Scientist: The target is an addiction module antitoxin from Alphaproteobacteria, or possibly one domain of it. The site is a helical surface mixing hydrophobic and charged side chains, and the binder is an 86-residue minibinder.

Target: MPPVEWSLVARADLIGIVDYVSDHSLPAAEALRDALRAKIDRLPERPRAYRKGRVAGTREMVVGRHYVVVYRETPQAIRIMRVLHTARRWP

Starting binder: MAELFERFFRRGKGDPELLAFRLRVAYDVYADAFPPDDARELARILDGAVRAAAERSAEADRALDRYAEAFSSKFLELLRRVEARQ

This is the structural model for those sequences.
Amino acid sequence: MPPVEWSLVARADLIGIVDYVSDHSLPAAEALRDALRAKIDRLPERPRAYRKGRVAGTREMVVGRHYVVVYRETPQAIRIMRVLHTARRWP
Amino acid sequence: MAELFERFFRRGKGDPELLAFRLRVAYDVYADAFPPDDARELARILDGAVRAAAERSAEADRALDRYAEAFSSKFLELLRRVEARQ
Repeated sequence: MPPVEWSLVARADLIGIVDYVSDHSLPAAEALRDALRAKIDRLPERPRAYRKGRVAGTREMVVGRHYVVVYRETPQAIRIMRVLHTARRWP
Repeated sequence: MAELFERFFRRGKGDPELLAFRLRVAYDVYADAFPPDDARELARILDGAVRAAAERSAEADRALDRYAEAFSSKFLELLRRVEARQ
């Protein structure tokens, strides 16, 4: 299975989300971290299972009710491009 | 980017559990982007912070603050280097 690689922007996206959630509820932030990790770690098993994204060449994986992982499949890796709250504008 | 992390680490001050969680998340999210020796040093500092956060004493609180400052300082330096390569 291909490795998962994170863009620097996606890493910062995740920190911003955790910043917001943990400021409101540490248990909610822990649950979110665990859910995102679990879904993303299994993404190489079915890289084309999720809908094509709004940006050409990407796909979008919904996590819970509120978050979307924007990713692309390359020959070498699954690359995580963004991690976004569903209410945010994208692109 | 530096502003995000300065806020991220500072907002946990005064709440040992929250601060330790935020350090752990920053480590988990970024460690594989850093050189292995640097990531190991961050992990050692993180371990110290986690242990200090688990204890309830004025000494543990001061130790946690020192670990968090050391972690933040090294993390931001490493982040700047990774960003400069983009």

Colleague: The structures and outcomes here come from a computational model, so they are plausible predictions that no measurement has verified. Each step alters the best binder so far, the template, and is compared with it.

Scientist: Binder Val29, in helix 2, rests against target Arg11, Leu14 and Ile15, with a backbone hydrogen bond to that arginine. What does V29T do?

Colleague: It ranks higher and becomes the template. Threonine keeps the same contacts, so they don't explain the gain. It preserves valine's small, branched shape while adding a hydroxyl.

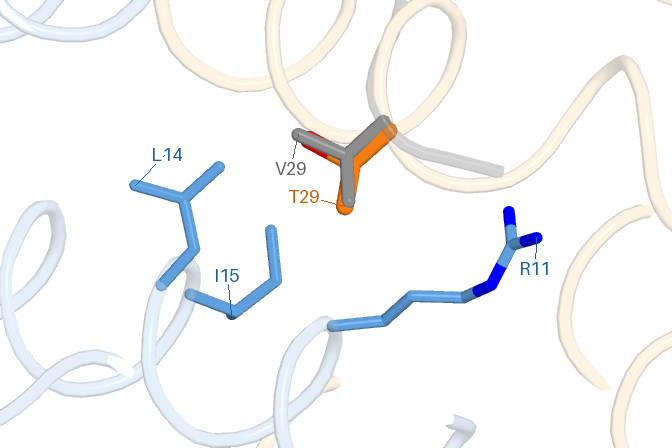
V29T beside target Arg11, Leu14 and Ile15, with the old side chain gray, the new one orange and target residues blue. Throughout, dashed lines are the polar contacts of just the one model drawn; a bond that most other predictions lack is treated as absent in the text.

Scientist: In helix 1, binder Phe5 touches target Ile15. How about F5Y?

Colleague: Predicted binding is about the same, so the template stays. Tyrosine still meets Ile15, and its hydroxyl seems tolerated, although binder Tyr30 loses its hydrogen bond to the backbone of target Ala12.

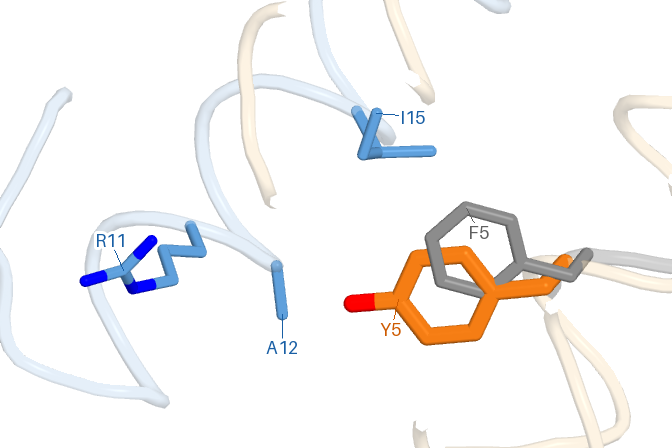
F5Y with target Arg11, Ala12 and Ile15.

Scientist: What about L18S with Y30F? Binder Leu18 touches target Ser22, while binder Tyr30 lies against target Arg11 and makes that bond to Ala12.

Colleague: The pair ranks level with the template and isn't kept. Serine only grazes target Leu26. Phenylalanine contacts target Leu8 and Arg11 but cannot make the hydrogen bond, which suggests that bond is dispensable.

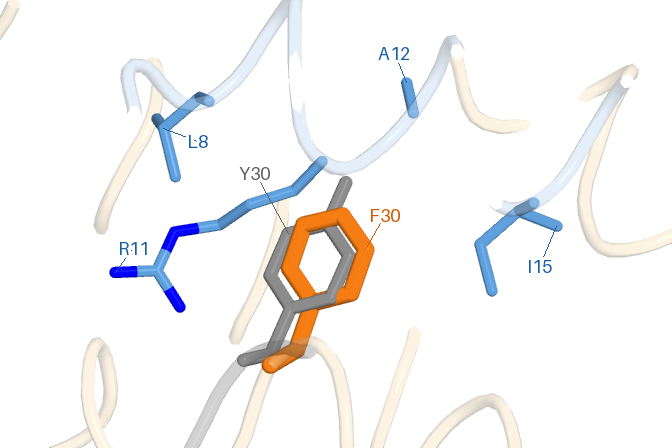
Y30F with target Leu8, Arg11, Ala12 and Ile15.

Scientist: Binder Thr29 still sits against target Arg11, Leu14 and Ile15. What happens with T29E?

Colleague: It ranks lower, and threonine stays. Glutamate forms salt bridges with target Arg33 and Arg37 but stops packing against target Arg11, while binder Asp28 switches its bridge from Arg37 to Arg33. This partly hydrophobic spot probably suits compact valine or threonine better than a longer, charged side chain.

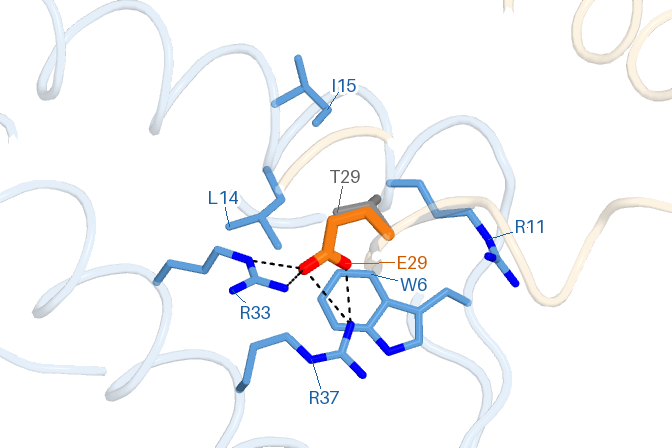
T29E among target Arg11, Leu14, Ile15, Arg33 and Arg37.

Scientist: And L18A, shortening the binder leucine that touches target Ser22?

Colleague: The ranking hardly moves, so leucine remains. Alanine contacts target Leu26 instead. Together with the serine result, this suggests the position doesn't need leucine's bulk.

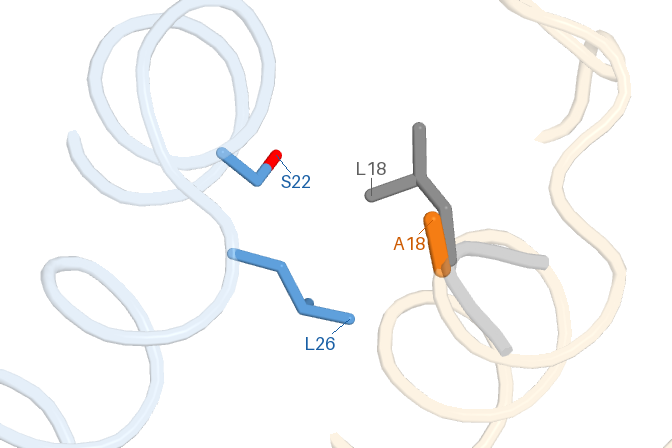
L18A near target Ser22 and Leu26.

Scientist: In this template, binder Arg7 forms a salt bridge with target Asp19, and binder Phe8 covers target Ile15, Val18 and Asp19. How do R7F and F8M fare together?

Colleague: Predicted binding is far weaker, and both are dropped. The new phenylalanine has no stable target contact, and methionine reaches Ile15 and Asp19 but misses Val18. Losing a charge pair and a broad aromatic surface could each contribute, but this step can't separate them.

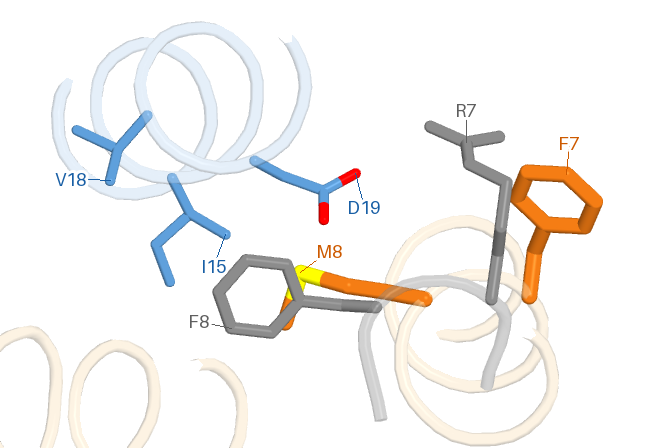
F8M and R7F with target Ile15, Val18 and Asp19.

Scientist: Binder Met1 touches target Ala12, and binder Asp32 pairs with the charge of target Arg11. What comes of M1A plus D32M?

Colleague: That design ranks far lower and is set aside. Alanine makes no lasting contact, while the new methionine meets target Trp6, Leu14, Leu36 and Arg37. Target Arg11 loses both the salt bridge and its hydrogen bond with binder Thr29. Those polar links may help position the binder, though neither substitution is tested alone.

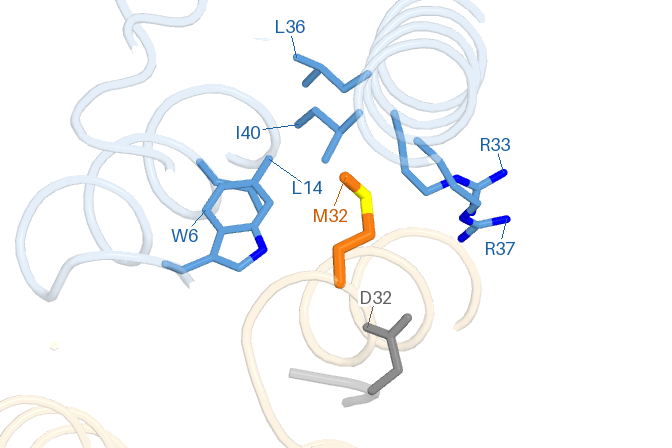
D32M, with the old binder laid onto the new pose, near target Trp6, Leu14, Leu36 and Arg37.

Scientist: Binder Leu4 and Phe5 both lean on target Ile15. What about L4Q with F5A?

Colleague: Predicted binding is stronger, so both join V29T in the template. Glutamine contacts target Ala12 and Ile15 and hydrogen-bonds to the Ala12 backbone, which binder Tyr30 stops doing. The new alanine has no steady contact. Glutamine may help by combining packing with a polar tip, but the gain belongs to the pair.

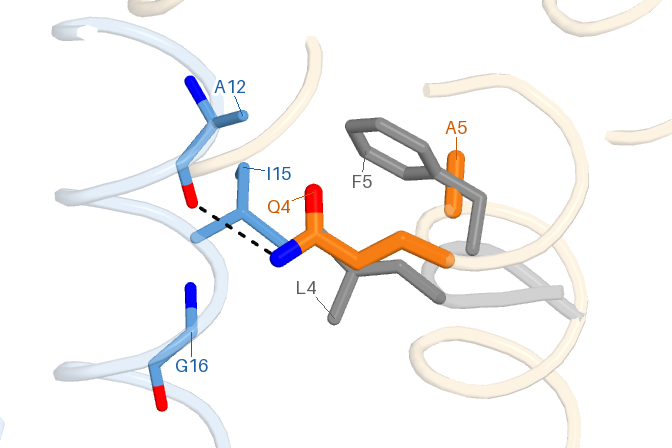
L4Q and F5A with target Ala12, Ile15 and Gly16.

Scientist: Binder Arg7 now has no stable target partner, while binder Arg11 forms salt bridges with target Asp19 and Asp23. What do R7G and R11W do?

Colleague: Together they rank lower, leaving the template as it is. Glycine makes no steady contact, tryptophan merely brushes Asp23, and binder Gln4 loses its hold on target Ala12 and Ile15. Removing positive charge beside the aspartates is a plausible cost, and glycine may also loosen helix 1.

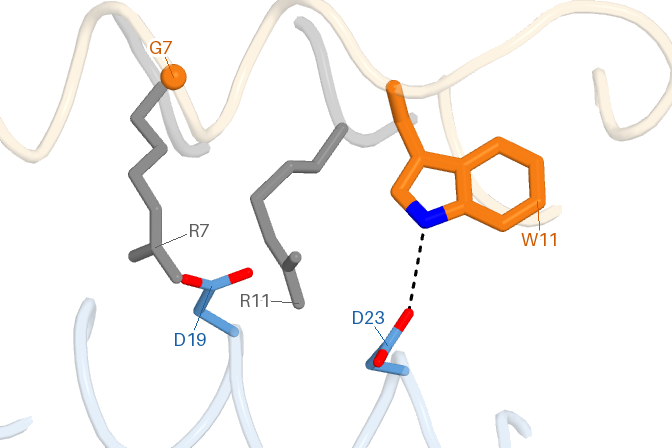
R11W and R7G with target Asp19 and Asp23.

Scientist: Binder Ala26 only just reaches target Ile15. How does A26S compare?

Colleague: Predicted binding weakens, so alanine stays. Serine's contact is equally marginal and doesn't explain the drop. Several contacts shift elsewhere, and a hydroxyl may be awkward beside hydrophobic Ile15, but that is conjecture.

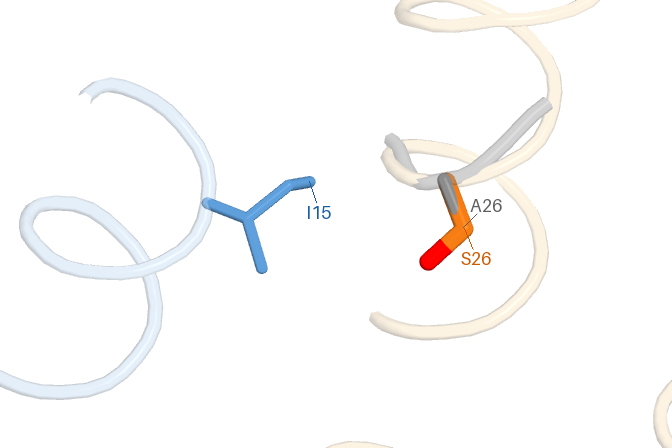
A26S beside target Ile15.

Scientist: Binder Arg22 lies against target Asp19, forms a salt bridge with it, and hydrogen-bonds to its backbone and to target Ser22. What about R22K?

Colleague: There's no real change in rank, and arginine is retained. Lysine keeps only the salt bridge, suggesting that positive charge is enough here without arginine's extra hydrogen bonds.

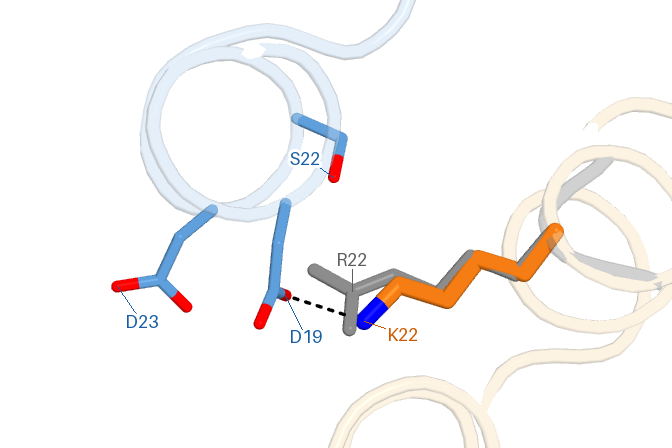
R22K with target Asp19, Ser22 and Asp23.

Scientist: Take L18W with Y30N. Binder Leu18 touches target Ser22, and binder Tyr30 now rests on target Arg11 and Ile15.

Colleague: The pair ranks far lower and is discarded. The binder can't be placed reliably, so there are no new contacts to interpret. Tryptophan might crowd a spot that accepts smaller residues, or asparagine might lack the ring packing that tyrosine and phenylalanine supply.

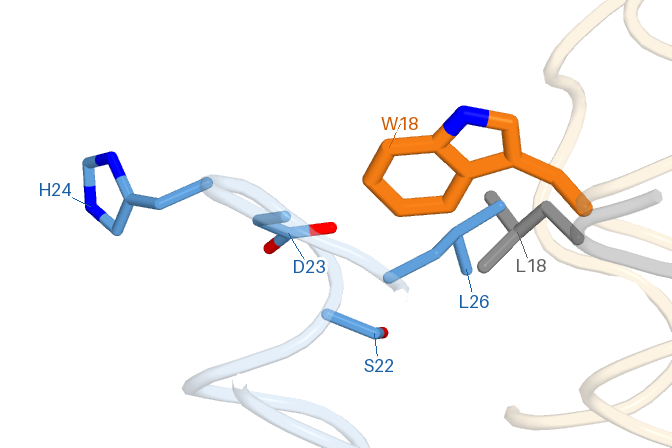
L18W with target Ser22, Asp23, His24 and Leu26.

Scientist: Binder Met1 now touches target Leu8, and binder Phe21 spans target Val18, Ser22, Leu26, Ala29 and Glu30. What follows from M1F and F21K?

Colleague: Much weaker predicted binding, so neither carries forward. The new phenylalanine contacts target Leu8, Val9 and Ala12. Lysine keeps Leu26 and Glu30, adding a salt bridge to the latter, but leaves Val18, Ser22 and Ala29. Lost ring coverage is a likely cause, though M1F could contribute.

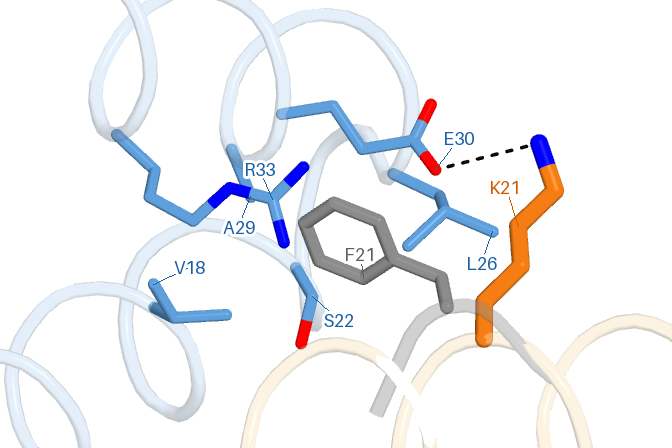
F21K among target Val18, Ser22, Leu26, Ala29 and Glu30.

Scientist: Binder Glu17 lies against target Leu26. What is the effect of E17Q?

Colleague: It ranks about even, and the template is unchanged. Glutamine only skims Leu26. The glutamate has no salt bridge with the target, which may be why its charge matters little.

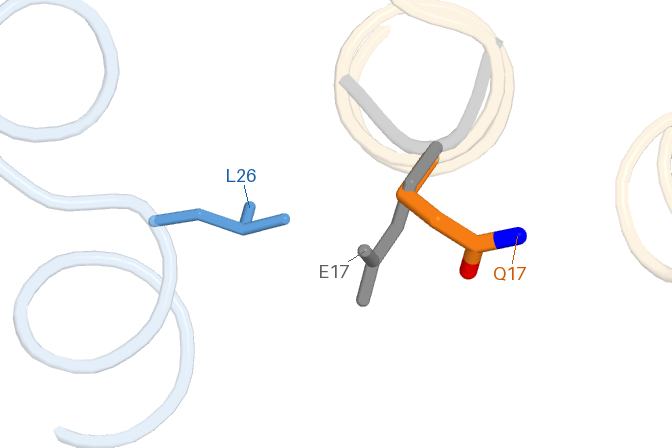
E17Q beside target Leu26.

Scientist: How about F8Y with R11K? Binder Phe8 covers target Ile15, Val18 and Asp19, and binder Arg11 pairs with target Asp19 and Asp23.

Colleague: Predicted binding holds steady, and neither is adopted. Tyrosine keeps Ile15 and Asp19, and lysine bridges to the same aspartates. Preserving the ring and the charge appears sufficient. Tyrosine misses Val18 just as methionine does, so that loss alone is unlikely to explain the fall with R7F and F8M.

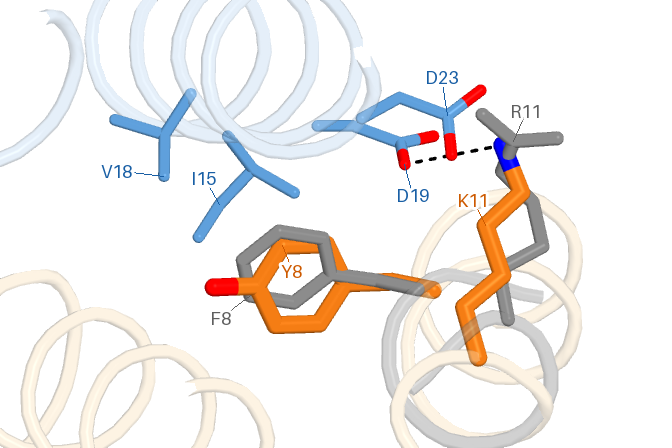
F8Y and R11K with target Ile15, Val18, Asp19 and Asp23.

Scientist: And F21R alone, replacing the binder ring that stretches from target Val18 to Glu30?

Colleague: This ranks lower, so phenylalanine stays. Arginine touches target Leu26 and forms a salt bridge with Glu30 but gives up the rest of the patch. With the substitution isolated, it appears that a charge pair doesn't repay the lost hydrophobic packing.

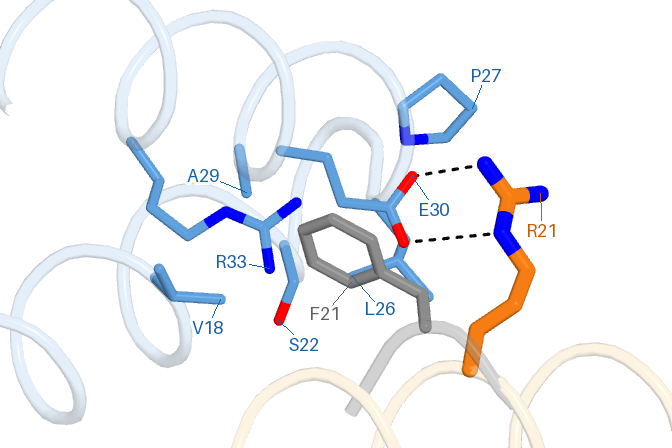
F21R among target Val18, Ser22, Leu26, Ala29 and Glu30.

Scientist: What if R11K and R22K come together? Both binder arginines pair with target Asp19, the former also reaching target Asp23 and the latter target Ser22.

Colleague: The result is roughly a tie, and the arginines remain. The lysines preserve the salt bridges, though the hydrogen bonds from binder position 22 disappear. Again, this acidic patch seems to accept either basic side chain.

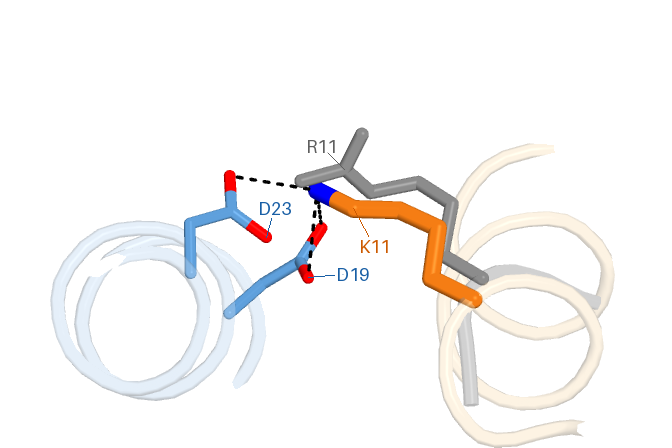
R11K with target Asp19 and Asp23.

Scientist: Consider L18Q with F21L. Binder Leu18 touches target Ser22, which binder Phe21 covers along with target Val18, Leu26, Ala29 and Glu30.

Colleague: Predicted binding is weaker, and the template stands. Glutamine contacts Leu26, while the new leucine reaches only Leu26 and Glu30. Leucine is hydrophobic but may be too small to replace the ring, though the glutamine could share the blame.

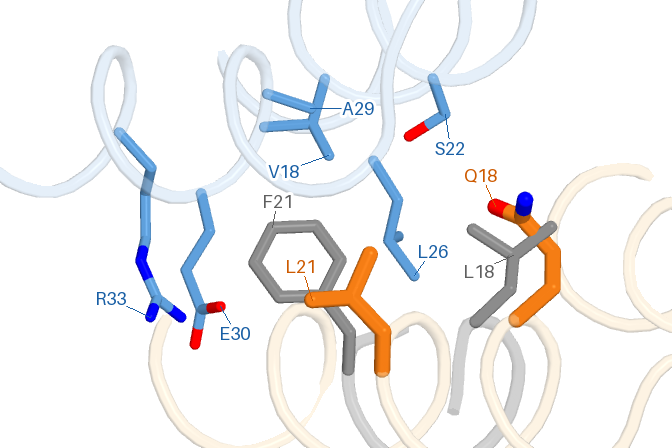
F21L and L18Q with target Val18, Ser22, Leu26, Ala29 and Glu30.

Scientist: Which design is best overall?

Colleague: The one carrying L4Q, F5A and V29T. It ranks higher than the starting binder, and its interface is predicted with confidence.

Final binder: MAEQAERFFRRGKGDPELLAFRLRVAYDTYADAFPPDDARELARILDGAVRAAAERSAEADRALDRYAEAFSSKFLELLRRVEARQ

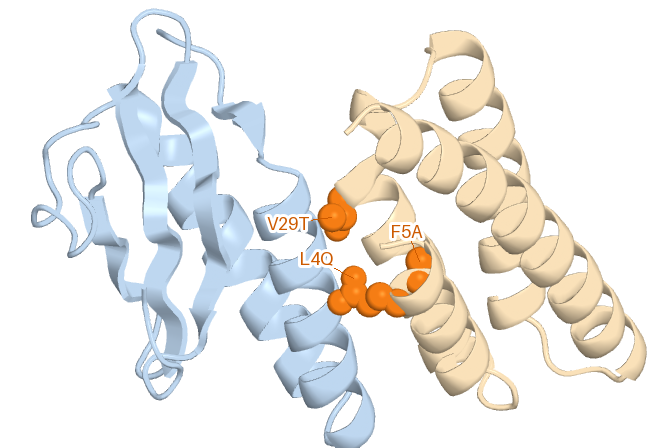
The whole final complex, with the target pale blue, the binder pale orange and side chains that differ from the start as orange spheres.

Scientist: So what does this target want from a binder?

Colleague: The predictions favor broad packing alongside matched charges. At binder position 21 they favor phenylalanine, spread over target Val18, Ser22, Leu26, Ala29 and Glu30. Aromatic rings also seem to suit binder position 8, over target Ile15, and binder position 30, against target Arg11, though that evidence comes from paired substitutions.

Binder positions 11 and 22 can carry arginine or lysine toward the acidic patch at target Asp19 and Asp23, and binder Asp32 is probably worth keeping opposite target Arg11. Near target Ile15, the favored binder residues are compact Thr29, Ala26, and Gln4 together with Ala5. Binder position 17 accepts glutamine, and position 18 accepts small side chains.

The predictions argue against trading packing for salt bridges at binder positions 21 and 29, and against serine at 26. Less certainly, they disfavor removing the binder's charge at 11 or 32, losing its rings at 8 or 30, or placing bulky tryptophan at 18.